Reshaping a nanobody against a Nocardia DUF6968 protein

Our starting design is a 117-residue nanobody, modelled lying across the strands and a neighboring helix of a DUF6968 domain-containing protein from Nocardia.

The target sequence: MTSIDLNDYGEFGDPIATRELISGETGGPVVVDIGAPRPHPAGWVCPYRITGIGSEPITRGVPGVDSMQALQDAVLIVGDVLASTGHPVTFHGGEPGLRRLSDR

The starting nanobody: EVQLVESGGGLVQPGGSLRLSCVGSGRKTPLVGMGWYRQAPGQEPEFLARIFGLSFIQYADSVKGRFTISRDLAKSTVYLQMDYLKPEDTAVYYCNAETADGSEEAWGQGTQVTVSS

Here is the predicted structure of the unmutated complex.
């Protein structure tokens, strides 16, 4: 039985960081937002949100023992999410410029 | 489409140890969350441990101090080291994994652990 719901972080709020990408499929925007880390039963949770891929935003809470760990992992996981969708995106005509957990 | 395969289960005496492994396959994308659950006959599934991202780890109180979760990101593998096993640990142990975007949650078919003298 799962004891903690990482997606129960309340409202996303104003993003603390944003990267705007261009979809290679539609030519439209794909926006990556990082939300502020916040206290959570898991310790801390840093939410991310990706819009412009599919009909629904991709969003998750990323846990950490402190706000720094949650933030660091959120940025890395966003990179893996973009790669995992198979959806082509560019940043100023080039690579998205996001590191990934898998790159370690 | 993600497939998980558990191994390492078996019969062990009380006080013994076992190490379970779970290998993910079928995709290049890393599994960002991996964990272990168990279910004994006639009971609800029980969360045991979870690893998420680089180093976030959570344990259920019932196994804290006896079980240790770890992973090998390069091999898409999660491990569960189980020490000081008791008859109450007898169950089918399941591996669980989540894709990076949260769109898929995969479960293995389970591996039986039996702790009996």
């Amino acid at each position: 039985m799962t004891s903690i719901d990482l997606n129960d972080y309340g409202e996303f709020g104003d993003p603390i960081a944003t990267r705007e990408l261009i979809s290679g499929e539609t030519g439209g925007p794909v926006v990556v937002d990082i939300g502020a880390p916040r206290p959570h039963p898991a310790g801390w949770v840093c939410p991310y949100r990706i819009t412009g891929i599919g009909s629904e935003p991709i969003t998750r809470g990323v846990p950490g023992v402190d706000s720094m760990q949650a933030l660091q992992d959120a940025v890395l996981i966003v990179g893996d999410v973009l790669a995992s969708t198979g959806h082509p995106v560019t940043f100023h005509g080039g690579e998205p410029g996001l590191r990934r957990l898998s790159d370690r | 489409e993600v497939q998980l395969v558990e191994s390492g289960g078996g019969l062990v005496q009380p006080g013994g140890s076992l190490r379970l492994s779970c290998v993910g396959s079928g995709r290049k994308t890393p599994l960002v969350g991996m964990g272990w659950y168990r279910q004994a006959p006639g009971q609800e599934p029980e969360f045991l441990a979870r690893i998420f991202g680089l180093s976030f780890i959570q344990y259920a109180d019932s196994v804290k101090g006896r079980f240790t979760i770890s992973r090998d990101l390069a091999k898409s593998t999660v491990y569960l080291q189980m020490d000081y096993l008791k008859p109450e640990d007898t169950a089918v142990y399941y591996c669980n994994a989540e894709t990076a975007d949260g769109s898929e949650e995969a479960w293995g078919q389970g591996t039986q652990v039996t702790v009996s003298s």

Numbering runs sequentially along each chain, with no antibody scheme. CDR1 rests on the target's helix around I77 and D80, CDR2 spreads from the N-terminal residues across P63 to D73, and CDR3 meets R60 and V81. Nothing here was measured: every structure and outcome is a computed prediction. Each mutant is compared with the parent, the best design so far.

We begin in CDR1 with P30->F, which is predicted to be harmless. The ring keeps proline's contacts with target D80 and S102 and reaches target L101, but the binder's L54 loses its backbone hydrogen bond to target D73. Gains and losses may cancel, and the parent stays.

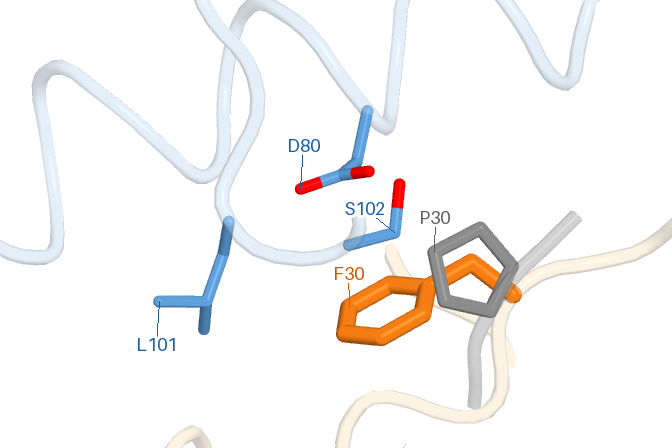
P30->F beside target D80, L101 and S102, with the old side chain gray, the new one orange and target residues blue. In every panel, a dashed line is a polar contact in that particular model; the text counts only contacts that most of the models share.

Combining P30->F with R50->Y and F56->W gives a mutant that ranks better. In CDR2, tryptophan keeps phenylalanine's contacts with target A42, P63 and G64, extends to I4, and hydrogen-bonds to the A42 backbone. Position 50 goes from grazing the target's N-terminus to having no lasting contact. The larger ring at 56 is a plausible source of the gain, though this mutant cannot separate the three mutations. All pass into the new parent.

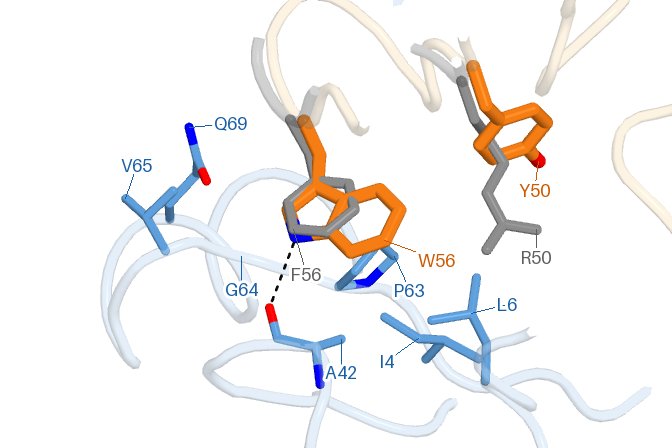
F56->W and R50->Y, with target I4, L6, A42, P63 and G64.

Q58->E with E98->F is predicted to be harmful. Glutamate 58 sits closer to target S3 and I4, but in CDR3 the salt bridge from E98 to target R60 disappears, as does T99's backbone hydrogen bond to it. Those losses may be the cost. We keep the parent.

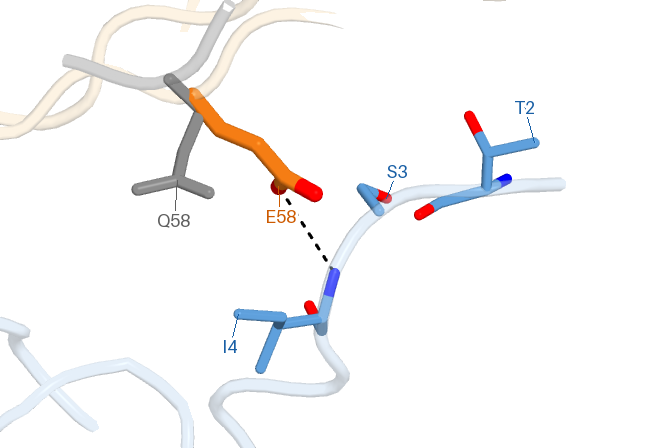
Q58->E beside target T2, S3 and I4.

F30->Y together with A100->M is expected to make a weaker binder, and is set aside. Tyrosine retains only target D80, losing L101 and S102. Methionine adds contact with target D80, but position 100 gives up its backbone hydrogen bond to R60. Either mutation could be responsible.

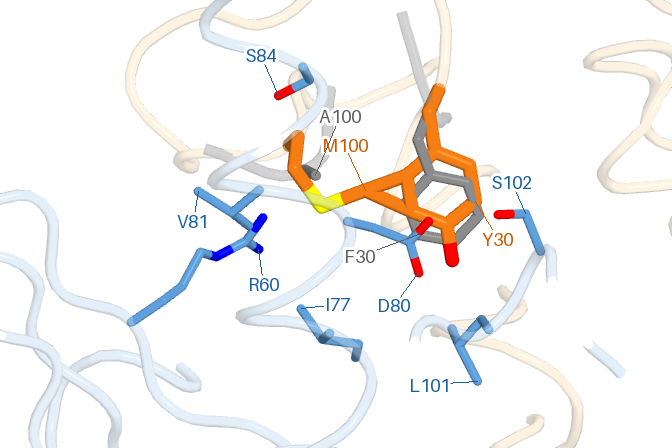
A100->M and F30->Y, with target R60, D80, V81, L101 and S102.

With V32->T and G53->D, the mutant ranks far worse and is dropped. Threonine keeps valine's contact with target I77 and adds a hydrogen bond to R60. Aspartate, however, puts a negative charge near target D73, where glycine had no side chain. Repulsion is the likely problem, although neither mutation is tested alone.

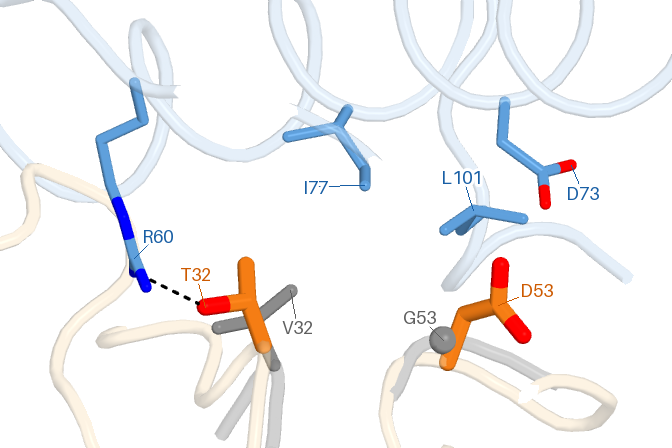
V32->T and G53->D, with target R60, D73, I77 and L101.

On its own, F30->Y is predicted to destabilize the complex. The ring still meets target D80 and S102 but leaves L101. Since the only addition is a hydroxyl, this spot seems to prefer a nonpolar side chain. F30 stays.

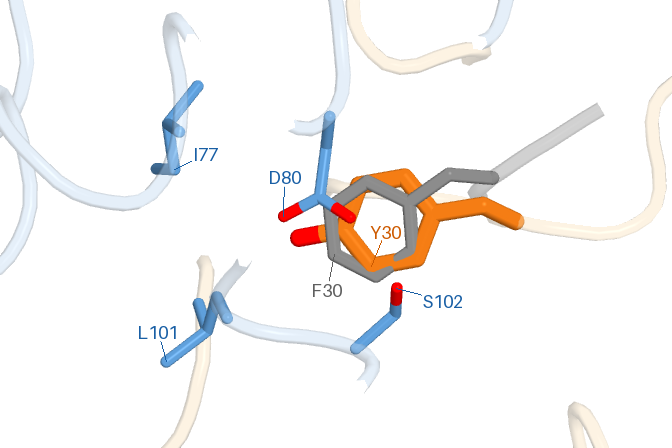
F30->Y beside target I77, D80, L101 and S102.

The triple mutant F52->L, L54->N and D101->Y is much less likely to bind, by the model. F52 spans target L6, R60, V62, P63 and I77, whereas leucine reaches only P63. Asparagine 54 loses target R104, and tyrosine 101 finds the backbone of target T85. That new hydrogen bond apparently cannot make up for the lost packing, and the parent stands.

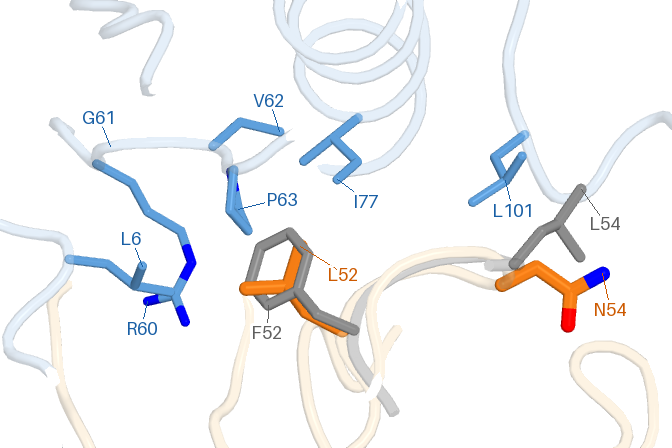
F52->L and L54->N, with target L6, R60, V62, P63, I77 and L101.

In CDR3, D101->L with G102->P is predicted to be helpful. Both original residues only brush the target. Now the binder's L101 makes a backbone hydrogen bond to target R60 and proline rests on target I58, although A100 loses its bond to target Y48. Proline restricts the backbone and may hold the loop against the strand, but the credit belongs to the pair. This becomes the parent.

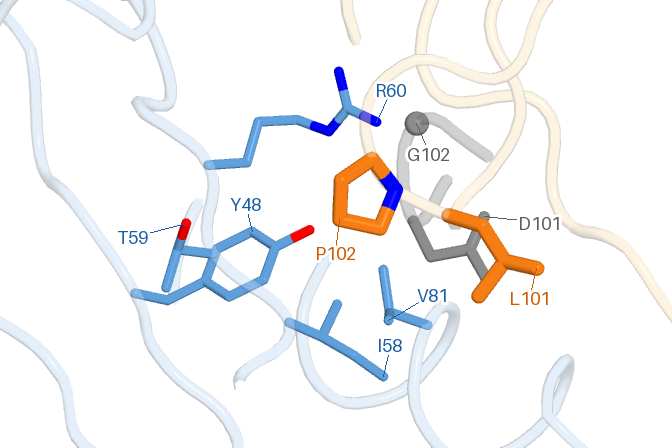
D101->L and G102->P, with target Y48, I58, R60 and V81.

G53->A leaves the ranking about where it was. The added methyl only skims target D73, I77 and L101, so there seems to be room for a small neutral group but little to gain. We keep glycine.

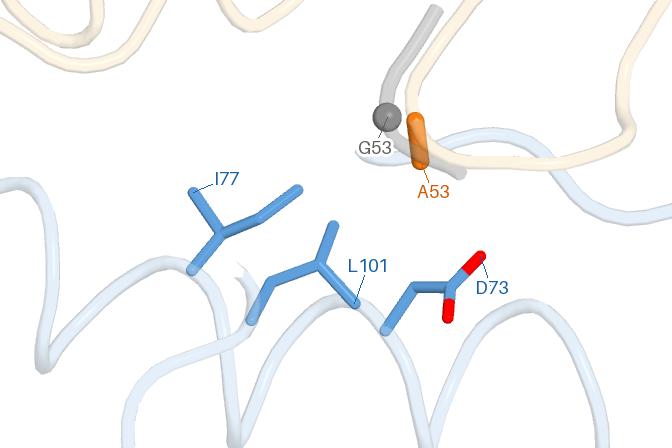
G53->A beside target D73, I77 and L101.

Taken alone, F52->L ranks worse and is not kept. Once more, a broad patch running from target L6 to I77 shrinks to P63. Leucine is hydrophobic too, so what it lacks is probably the ring's reach and flat face.

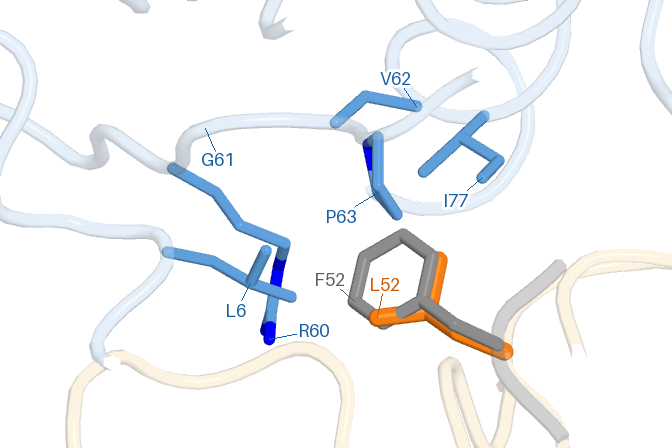
F52->L, with target L6, R60, V62, P63 and I77.

F30->L, F52->L and L54->F together are expected to give a much weaker binder. Leucine 52 shows the same retreat, leucine 30 trades target I77 for L101, and phenylalanine 54 adds target R104. The binder's T99 also loses its backbone bond to R60. Moving the ring from 52 to 54 does not appear to compensate, and the parent is unchanged.

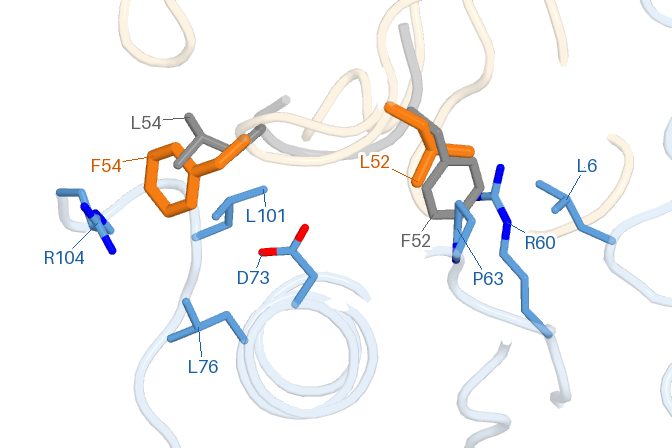
F52->L and L54->F, with target L6, R60, P63, L101 and R104.

The reversal W56->F is predicted to be harmful. Phenylalanine holds target A42 and P63 but loses I4, G64 and the hydrogen bond to the A42 backbone. This isolates the benefit of tryptophan, which probably comes from its wider ring and the NH donor that phenylalanine lacks. W56 remains.

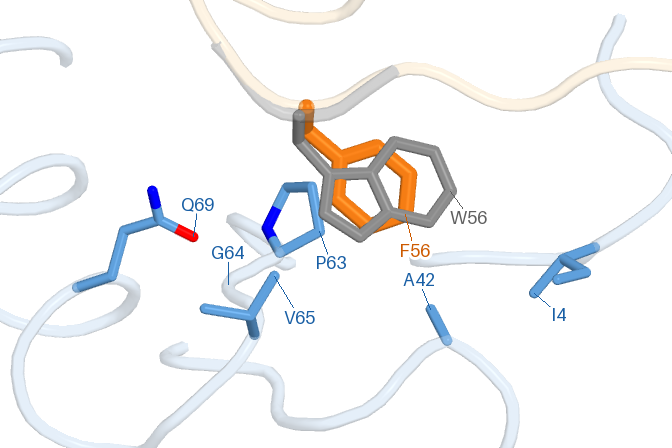
W56->F beside target I4, A42, P63 and G64.

Pairing L54->F with A100->L is predicted to destabilize the complex severely, so neither is kept. Phenylalanine 54 touches target L101 just as leucine did. Leucine 100 adds target D80 to V81, while neighboring T99 loses its backbone bond to R60. Extra bulk may push CDR3 off the strand, though we cannot divide the blame.

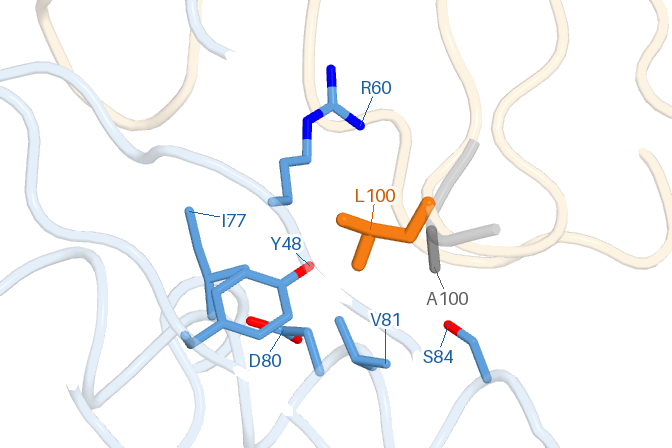
A100->L, with target Y48, R60, D80 and V81.

Y50->R, restoring the original residue, makes a mutant more likely to bind, by the model. Tyrosine had no stable contact, while arginine lies against target S3 and L6 and hydrogen-bonds to the I4 backbone. A long, flexible donor seems suited to this N-terminal stretch. The tyrosine may simply have travelled with a useful mutation earlier. We have a new parent.

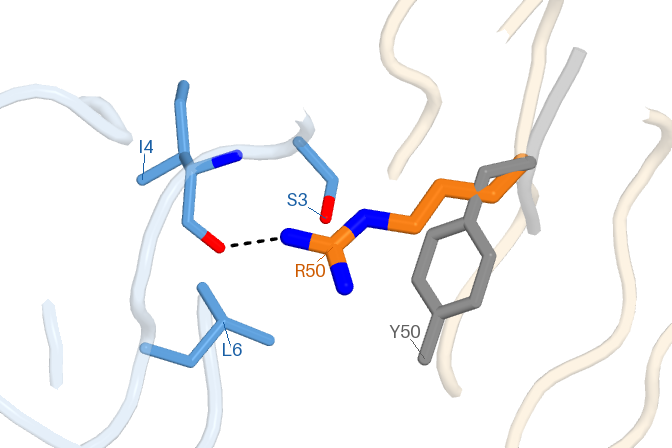
Y50->R beside target S3, I4 and L6.

G33->D with E98->F ranks far worse and is discarded. Neither position had a persistent contact in this parent. Aspartate now grazes target L6 and R60, and F98 lies against R60 with a backbone hydrogen bond. Elsewhere, the binder's T29 and A100 lose hydrogen bonds to target S84 and R60, and F30 leaves target L101. The loops may be displaced, but the contacts do not fully explain so large a drop.

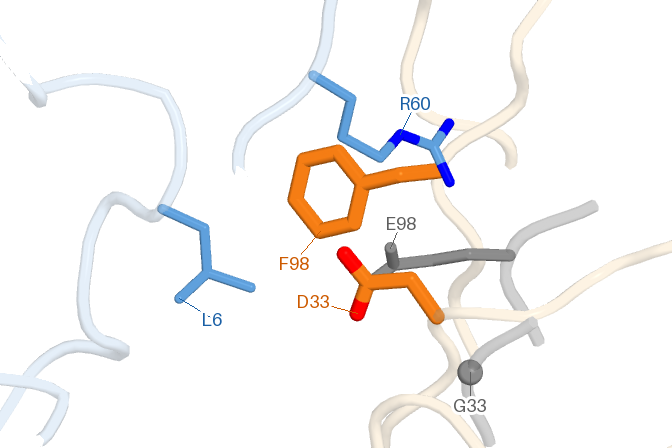
E98->F and G33->D, with target L6 and R60.

On this parent, F52->L is expected to yield a far weaker binder. Contact with target L6, R60 and V62 vanishes, leaving P63. The binder's E98 regains its salt bridge to R60, which evidently does not replace the ring. F52 stays.

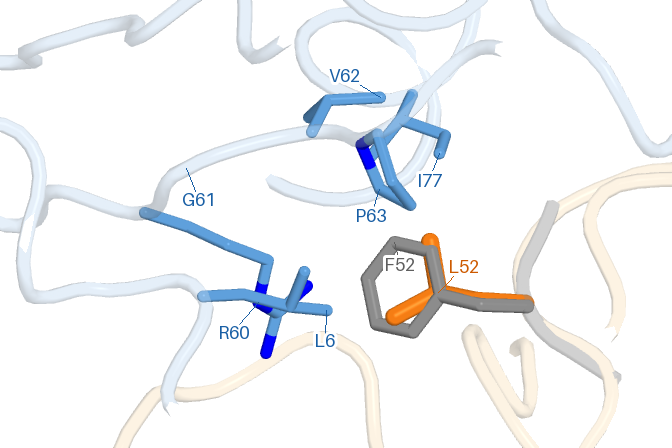
F52->L, with target L6, R60, V62, P63 and I77.

The best design overall is therefore the Y50->R mutant. It ranks far better than the start, has a confidently predicted interface, and differs from the start by P30->F, F56->W, D101->L and G102->P.

Its sequence: EVQLVESGGGLVQPGGSLRLSCVGSGRKTFLVGMGWYRQAPGQEPEFLARIFGLSWIQYADSVKGRFTISRDLAKSTVYLQMDYLKPEDTAVYYCNAETALPSEEAWGQGTQVTVSS

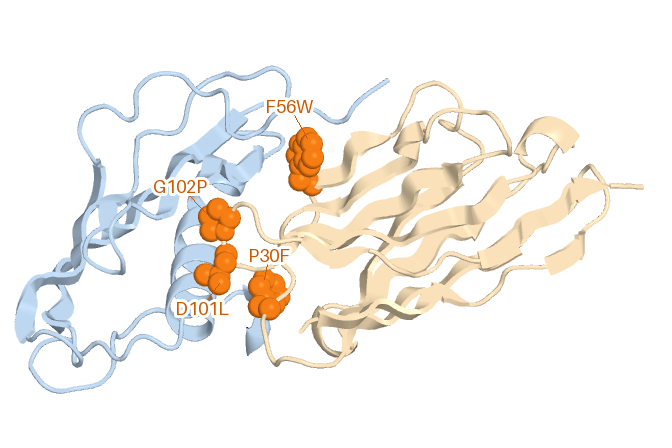
The final complex, with the target pale blue, the binder pale orange and the side chains that differ from the start as orange spheres.

So what does this target want? The predictions favor an aromatic CDR2: phenylalanine at 52 covering target L6, R60, V62 and P63, and tryptophan at 56 covering I4, P63 and G64 while bonding to the A42 backbone. Beside them, they prefer arginine to tyrosine at 50, reaching the target's N-terminal backbone. They favor a CDR3 whose backbone at 99 to 101 hydrogen-bonds to target R60, with leucine and proline at 101 and 102 supported as a pair. Position 30 suits a nonpolar residue, and position 53 a small neutral one.

The clearest things to avoid, by the model, are a smaller side chain at 52 or 56 and a hydroxyl on the ring at 30. Acidic residues at 33 or 53, phenylalanine at 98 and bulk at 100 also look unfavorable, though each was seen only alongside other mutations.